Student: This site mixes greasy and aromatic side chains with lysines and arginines, across helices and loops. How does a nanobody cover the nonpolar parts without stranding a charge? The target is a bacterial membrane-bound, FAD-containing D-sorbitol dehydrogenase, possibly just one domain.

Target: MDINSPELTEYFYDLSVTLTGFSRFHLQGTGQGELYFKTIHEVIGPNILIDLLKLFHEIDEAAKKSDDNLIRTNRLRLEILGSEQLGPIARNIIKLWYVATWYELPKDWREMYGTKTQDRTFIPSSTAYPEGLLWPAIGVNPPGAKSPGYATWSEEPLVGLPKSKKS

Starting nanobody: QVKLQESGGGLVQPGGSLRLSCASSVPFSGLLARGWYRQAPGKQRELVAGILQSGGTKYADSVKGRFTISRDDAKNTVFLQMNSLTTEDTAVYYCNALGFDDIGLDLYWGQGTQVTVSS

Backbone model:
């Protein structure tokens, strides 16, 4: 599959919807999707990026066939976020969408897999940070935002299931 | 775990100024973003101003030109300078911080500080 295939852009949005909890319509409305795709591609190269996007597409198709969203979230967590190779990239995609920033990958990652160029912490464009998902995600009233607002992962009602900060 | 402490709220007349402070138990280098939100009675919480660890800022339209967010990294503190206050600015002001760990994004909130603009 070629890195310039329009299918990979679709896969990137599908992955991004699941990673961020925001709708495809909202993500497209930021205008930043092509920039973020290009940023990832320039840092890690086409091969690992294609592998990530194809793997998520397979996960997403399996979830659709079973009509079971738990398949999507569980396999994303185990096979992508839990992957030594793919996890750091997926976490960086979350950071790109939420705070408009590419963060330098872990040193061990770079030593094992290599990076192409510009694996340093930077903001890909000065116009990206106003569109960061952080601002609508923190309980802002929907009239000023295009996202679901407080319905993000940060509003989890279960106190007994911690996100590393309970202790 | 990140702990946040606001200070600087109070009663002020219309046209006056206040400066809010928010100290963090961790350096900004360990966070992705800091911000100020406010909630008036009967309204939902709204963004006032935010600052990314990487330097970018964002302001609500209603406060642009009147409010300024800034940071002092040596003190792990962000500030909100509020000028030309009106009664519409009356609210509880919360600072926050966005962290990130192996599980995902974490939001930390201060307890809030009351700002009241009244003659």

Tutor: We can compare swaps, numbering each chain sequentially. All structures and outcomes here are computed, and none is confirmed by experiment.

Student: The first round is Gly56→Arg/Asp102→Gly/Asp106→Tyr/Leu107→Gln. On the target, CDR2's Gly56 grazes Ile123 and Tyr129, while in CDR3, Asp102 grazes Arg91, Asp106 meets Lys165 and Leu107 meets Ile138. Would this compromise the hold?

Tutor: Unlikely; the predicted hold tightens, making this the best design so far. Arg56 lies against the target's Ile123 and Tyr129, and Tyr106 against its Lys163 and Lys165. Gln107 makes backbone hydrogen bonds with those lysines. Added coverage may outweigh hydrogen bonds lost in CDR2, but no single swap can take the credit.

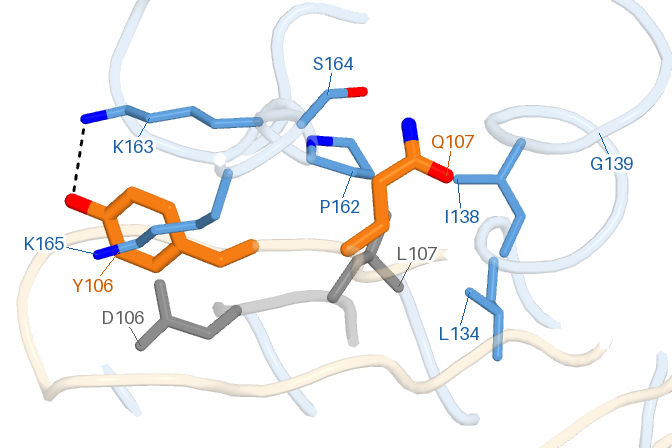
Leu107→Gln and Asp106→Tyr near the target's Ile138, Lys163 and Lys165, with old side chains gray, new ones orange and target residues blue. Only one of the repeated predictions is pictured each time, with dashes for its possible hydrogen bonds; the description keeps to bonds found in a majority of the models.

Student: CDR3's Phe100 rests against the target's Arg91 and Lys95. Is Phe100→Leu likely to make the binder stickier?

Tutor: No, likely less sticky. Leucine touches the same residues, but the pose shifts. An aromatic face may suit those long, positively charged side chains better.

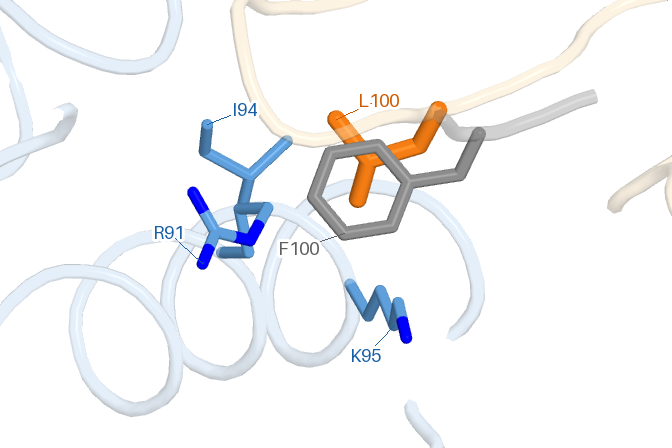
Phe100→Leu beside the target's Arg91, Ile94 and Lys95.

Student: Gly50, in CDR2, just brushes the target's Trp135. Is binding impaired by Gly50→Tyr?

Tutor: Yes, predicted binding is severely impaired, and no reliable complex emerges. There is probably no room for a ring beside that tryptophan.

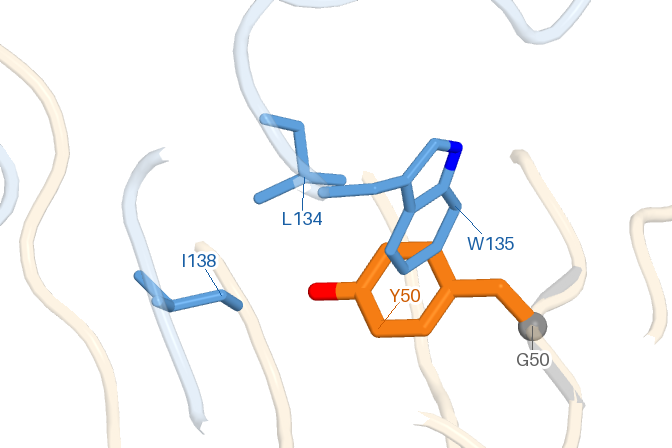
Gly50→Tyr, overlaid on the earlier pose, near the target's Leu134, Trp135 and Ile138.

Student: CDR2's Thr57 has only a glancing contact with the target's Tyr129. Is Thr57→Ser a favourable change?

Tutor: It is predicted to be about neutral, so we keep threonine. Serine makes no consistent contact, suggesting the missing methyl group contributes little.

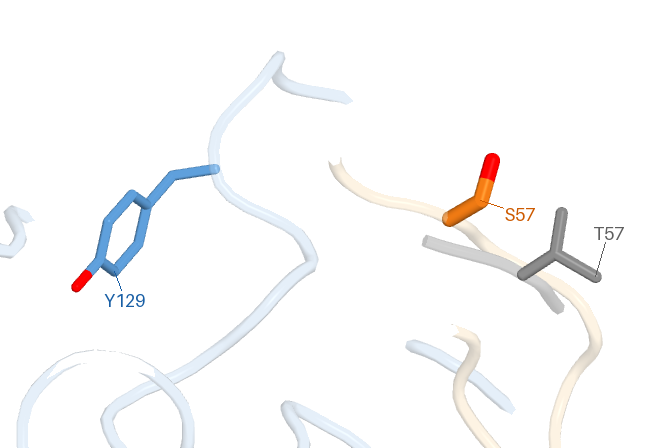
Thr57→Ser near the target's Tyr129.

Student: CDR3's Leu105 touches the target's Ile94, Tyr98 and Pro162, and hydrogen-bonds to Lys163 backbone to backbone. Does Leu105→Val increase binding, decrease it or leave it unchanged?

Tutor: Predicted binding increases, and this becomes the best design so far. Valine retains only Tyr98 of those target partners, so contacts don't explain the gain. Perhaps a shorter, branched side chain lets the loop settle better as the pose shifts.

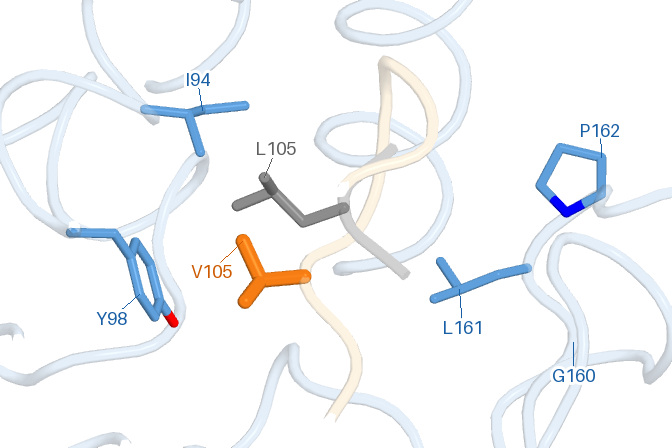
Leu105→Val near the target's Ile94, Tyr98 and Pro162.

Student: CDR2's Gln53 hydrogen-bonds to the target's Tyr103. In CDR3, Asn96 skims the target's Ile138, Val105 sits on its Tyr98, and Tyr108 has no regular partner. Would Gln53→Glu/Asn96→Arg/Val105→Tyr/Tyr108→Asn weaken the hold?

Tutor: Yes, the predicted hold is far weaker, with no trustworthy pose. New charges or extra bulk could be responsible, but we can't separate them.

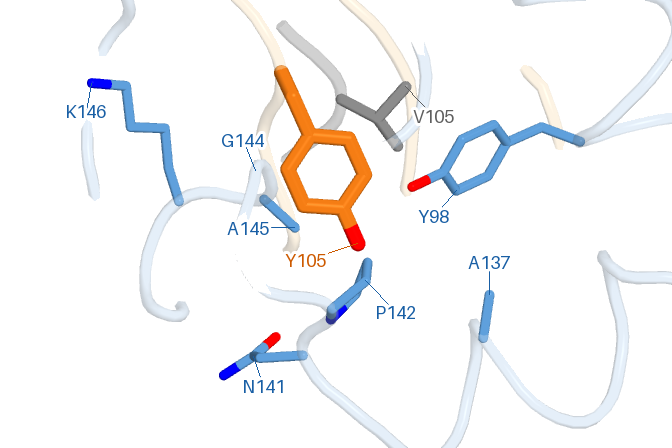
Val105→Tyr, overlaid on the earlier pose, near the target's Tyr98, Pro142 and Lys146.

Student: CDR3's Leu98 lightly touches the target's Tyr98, Val99 and Leu134. Would Leu98→Val make it stickier?

Tutor: No, likely less sticky. Valine meets the target's Leu134 and Ile138 in a shifted pose. Those look like suitable nonpolar partners, so the reason for the loss is unclear.

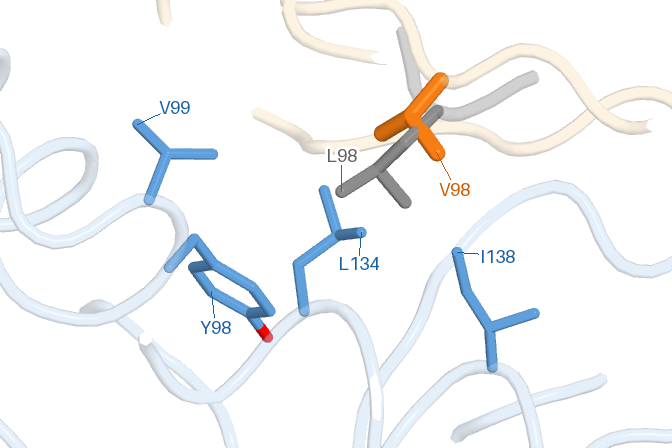
Leu98→Val among the target's Tyr98, Val99, Leu134 and Ile138.

Student: Next is Leu52→Asn/Arg56→Lys/Phe100→Met/Gln107→Leu. On the target, CDR2's Leu52 contacts Val99, Tyr129, Leu134 and Trp135; Arg56 covers Ile123 and Tyr129; Phe100 covers Arg91, Ile94 and Lys95; and Gln107 touches Ile138 and hydrogen-bonds to the backbone of Ala137 and Val140. Is binding impaired?

Tutor: Yes, heavily in the prediction, which cannot place the binder with confidence. A polar amide in leucine's greasy surroundings is one suspect, though nothing isolates it.

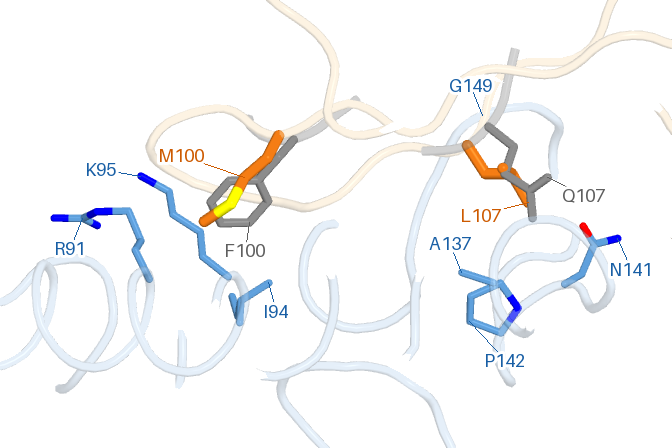
Gln107→Leu and Phe100→Met, with the target's Arg91, Ile94, Lys95 and Ala137.

Student: Gln53 lies against the target's Tyr103 as well as hydrogen-bonding to it. Is Gln53→Ser favourable?

Tutor: No, it is predicted to be strongly unfavourable. Serine keeps a hydrogen bond but loses the packing, and the pose moves. Glutamine's length probably matters along with its polarity.

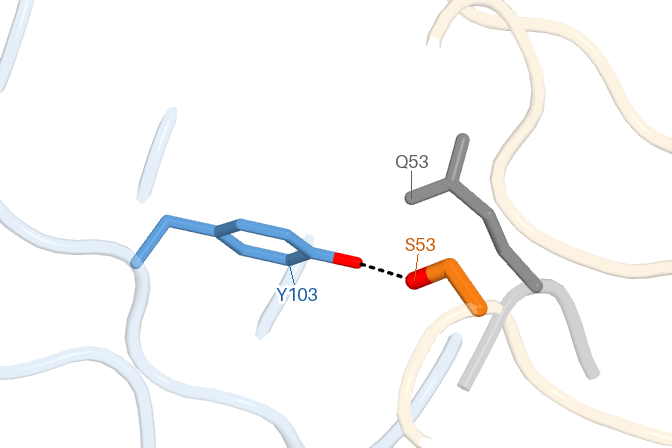
Gln53→Ser beside the target's Tyr103.

Student: With Val105 in the binder, Phe100 spans the target's Arg91, Ile94 and Lys95. How would you classify Phe100→Leu now?

Tutor: As a large decrease in predicted binding. Leucine misses the target's Ile94, and the binder's Leu32 and Val105 come away from the target's Val99 and Tyr98. The ring may help seat neighbouring loops.

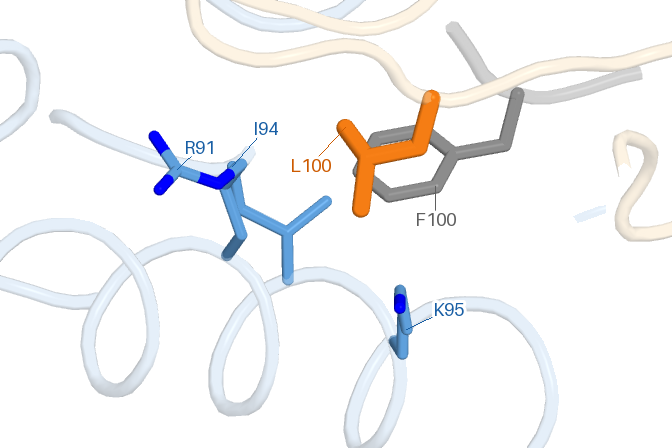
Phe100→Leu against the target's Arg91, Ile94 and Lys95.

Student: CDR2's Ser54 only grazes the target's Ile123. Would Ser54→Val compromise the hold?

Tutor: Unlikely; the hold probably tightens, and we carry this forward as the best design so far. Valine nestles against the target's Thr101, Tyr103 and Ile123. It plausibly covers nonpolar surface that serine leaves open, although the shifted binder loses some contact with the target's Ile138.

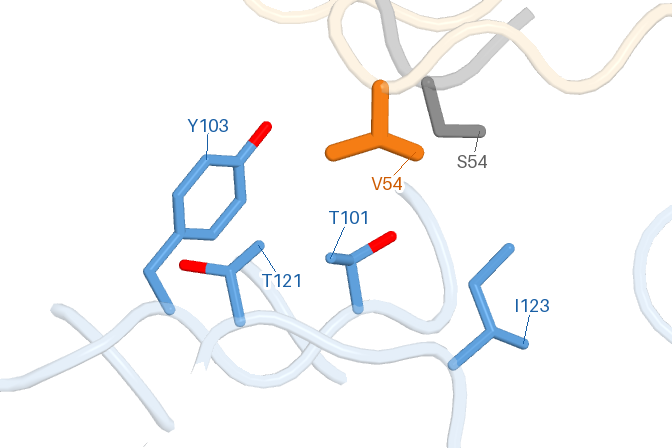
Ser54→Val among the target's Thr101, Tyr103, Thr121 and Ile123.

Student: Val54 occupies that patch. Gly50 brushes the target's Trp135, CDR2's Lys58 lies on its Gly132 and Trp135, and Leu98 skims its Val99. Is Gly50→Arg/Val54→Ile/Lys58→Leu/Leu98→Arg likely to be stickier?

Tutor: No, likely far less sticky, with no dependable pose. Arginine may crowd binder position 50, as tyrosine seems to, but the other swaps could share the blame.

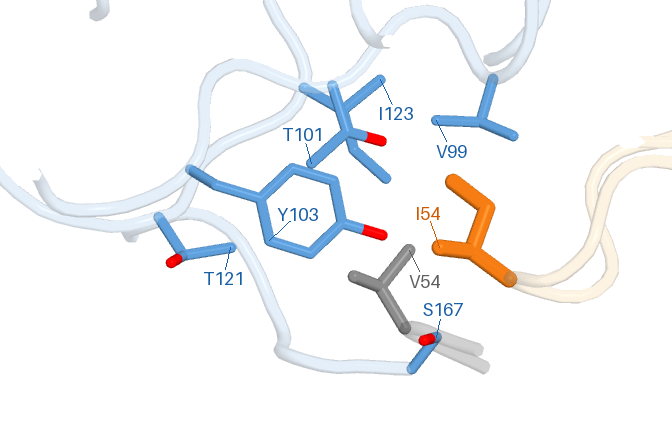
Val54→Ile near the target's Thr101, Tyr103 and Ile123.

Student: On the target, Leu52 now contacts Val99 and Trp135, and Phe100 keeps its partners. CDR3's Gly104 grazes the target's Lys146, with which Gln107 makes a backbone hydrogen bond. Is binding impaired by Leu52→Thr/Phe100→Leu/Gly104→Asp/Gln107→Leu?

Tutor: No, predicted binding is roughly preserved, and the best design so far stands. Thr52 loses the target's Trp135, but Asp104 forms a salt bridge with its Arg77, and Leu107 reaches its Ile138. Gains and losses may cancel.

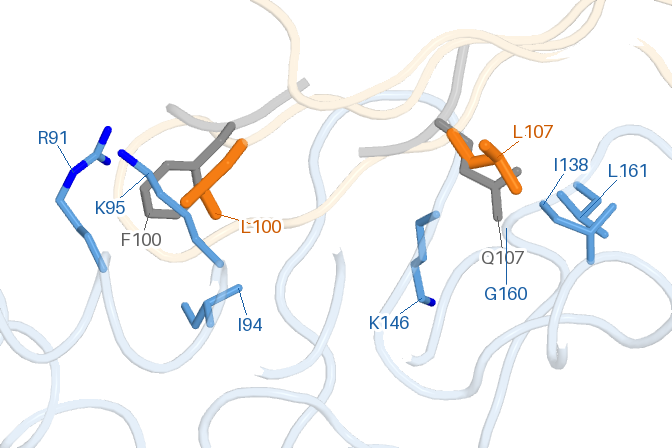
Gln107→Leu and Phe100→Leu, with the target's Arg91, Ile94, Lys95, Ile138 and Lys146.

Student: Is Phe100→Leu favourable by itself with Val54 present, the ring still covering the target's Arg91, Ile94 and Lys95?

Tutor: No, it is predicted to be unfavourable. Leucine keeps the same partners, so the difference may lie in how well it covers them. This also suggests that the accompanying swaps compensate for it in the previous round.

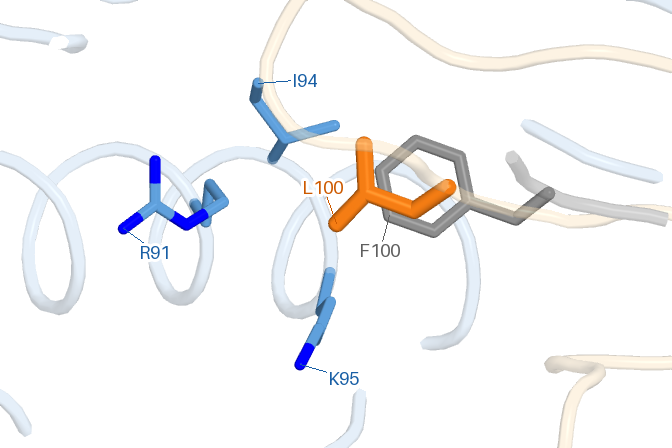
Phe100→Leu with the target's Arg91, Ile94 and Lys95.

Student: CDR3's Asp101 makes only faint contact with the target's Lys165. How would you classify Asp101→Glu?

Tutor: Predicted binding decreases. Glutamate keeps the charge but finds no stable partner, and the pose shifts. The contacts offer little explanation; aspartate may help shape the loop.

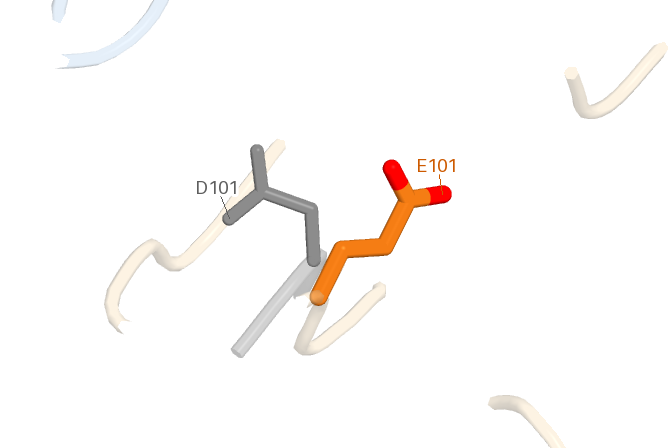
Asp101→Glu, with no target residue close enough to be drawn.

Student: Leu52 sits against the target's Val99 and Trp135. Would Leu52→Asp compromise the hold?

Tutor: Yes, likely by a large margin. Aspartate leaves both for the target's Tyr129, and the binder's Val54 loses the target's Thr101 and Ile123. Burying a carboxylate in this greasy patch is probably too costly.

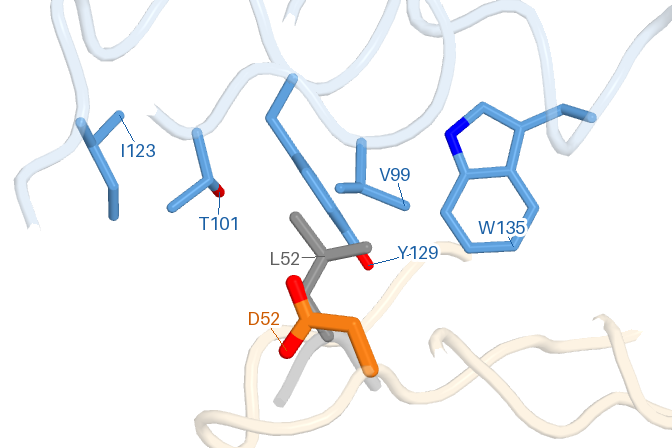
Leu52→Asp near the target's Val99, Tyr129 and Trp135.

Student: Which design is best overall?

Tutor: The one combining the first round's swaps with Leu105→Val and Ser54→Val. Its predicted binding is far better than the start's, and its modelled interface is confident.

Final nanobody: QVKLQESGGGLVQPGGSLRLSCASSVPFSGLLARGWYRQAPGKQRELVAGILQVGRTKYADSVKGRFTISRDDAKNTVFLQMNSLTTEDTAVYYCNALGFDGIGVYQYWGQGTQVTVSS

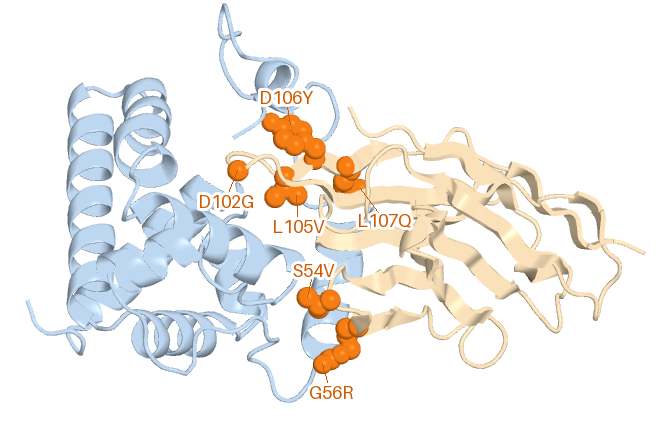
The final complex, target pale blue and binder pale orange, with side chains that differ from the start as orange spheres.

Student: So what does this target want from a binder?

Tutor: The predictions favor nonpolar coverage with a close fit. In CDR2, that means Leu52 on the target's Val99 and Trp135, Val54 against its Thr101, Tyr103 and Ile123, and the long, polar Gln53 hydrogen-bonding to its Tyr103. In CDR3, they favor aromatic Phe100 across the target's Arg91, Ile94 and Lys95, and compact Val105 on its Tyr98. The binder's Arg56, Tyr106 and Gln107 add contacts, but are supported only as a group with Gly102.

On the binder, the predictions argue against bulk at 50, negative charge at 52, shortening Gln53 or Leu98, lengthening Asp101, and trading away the ring at 100 without compensation.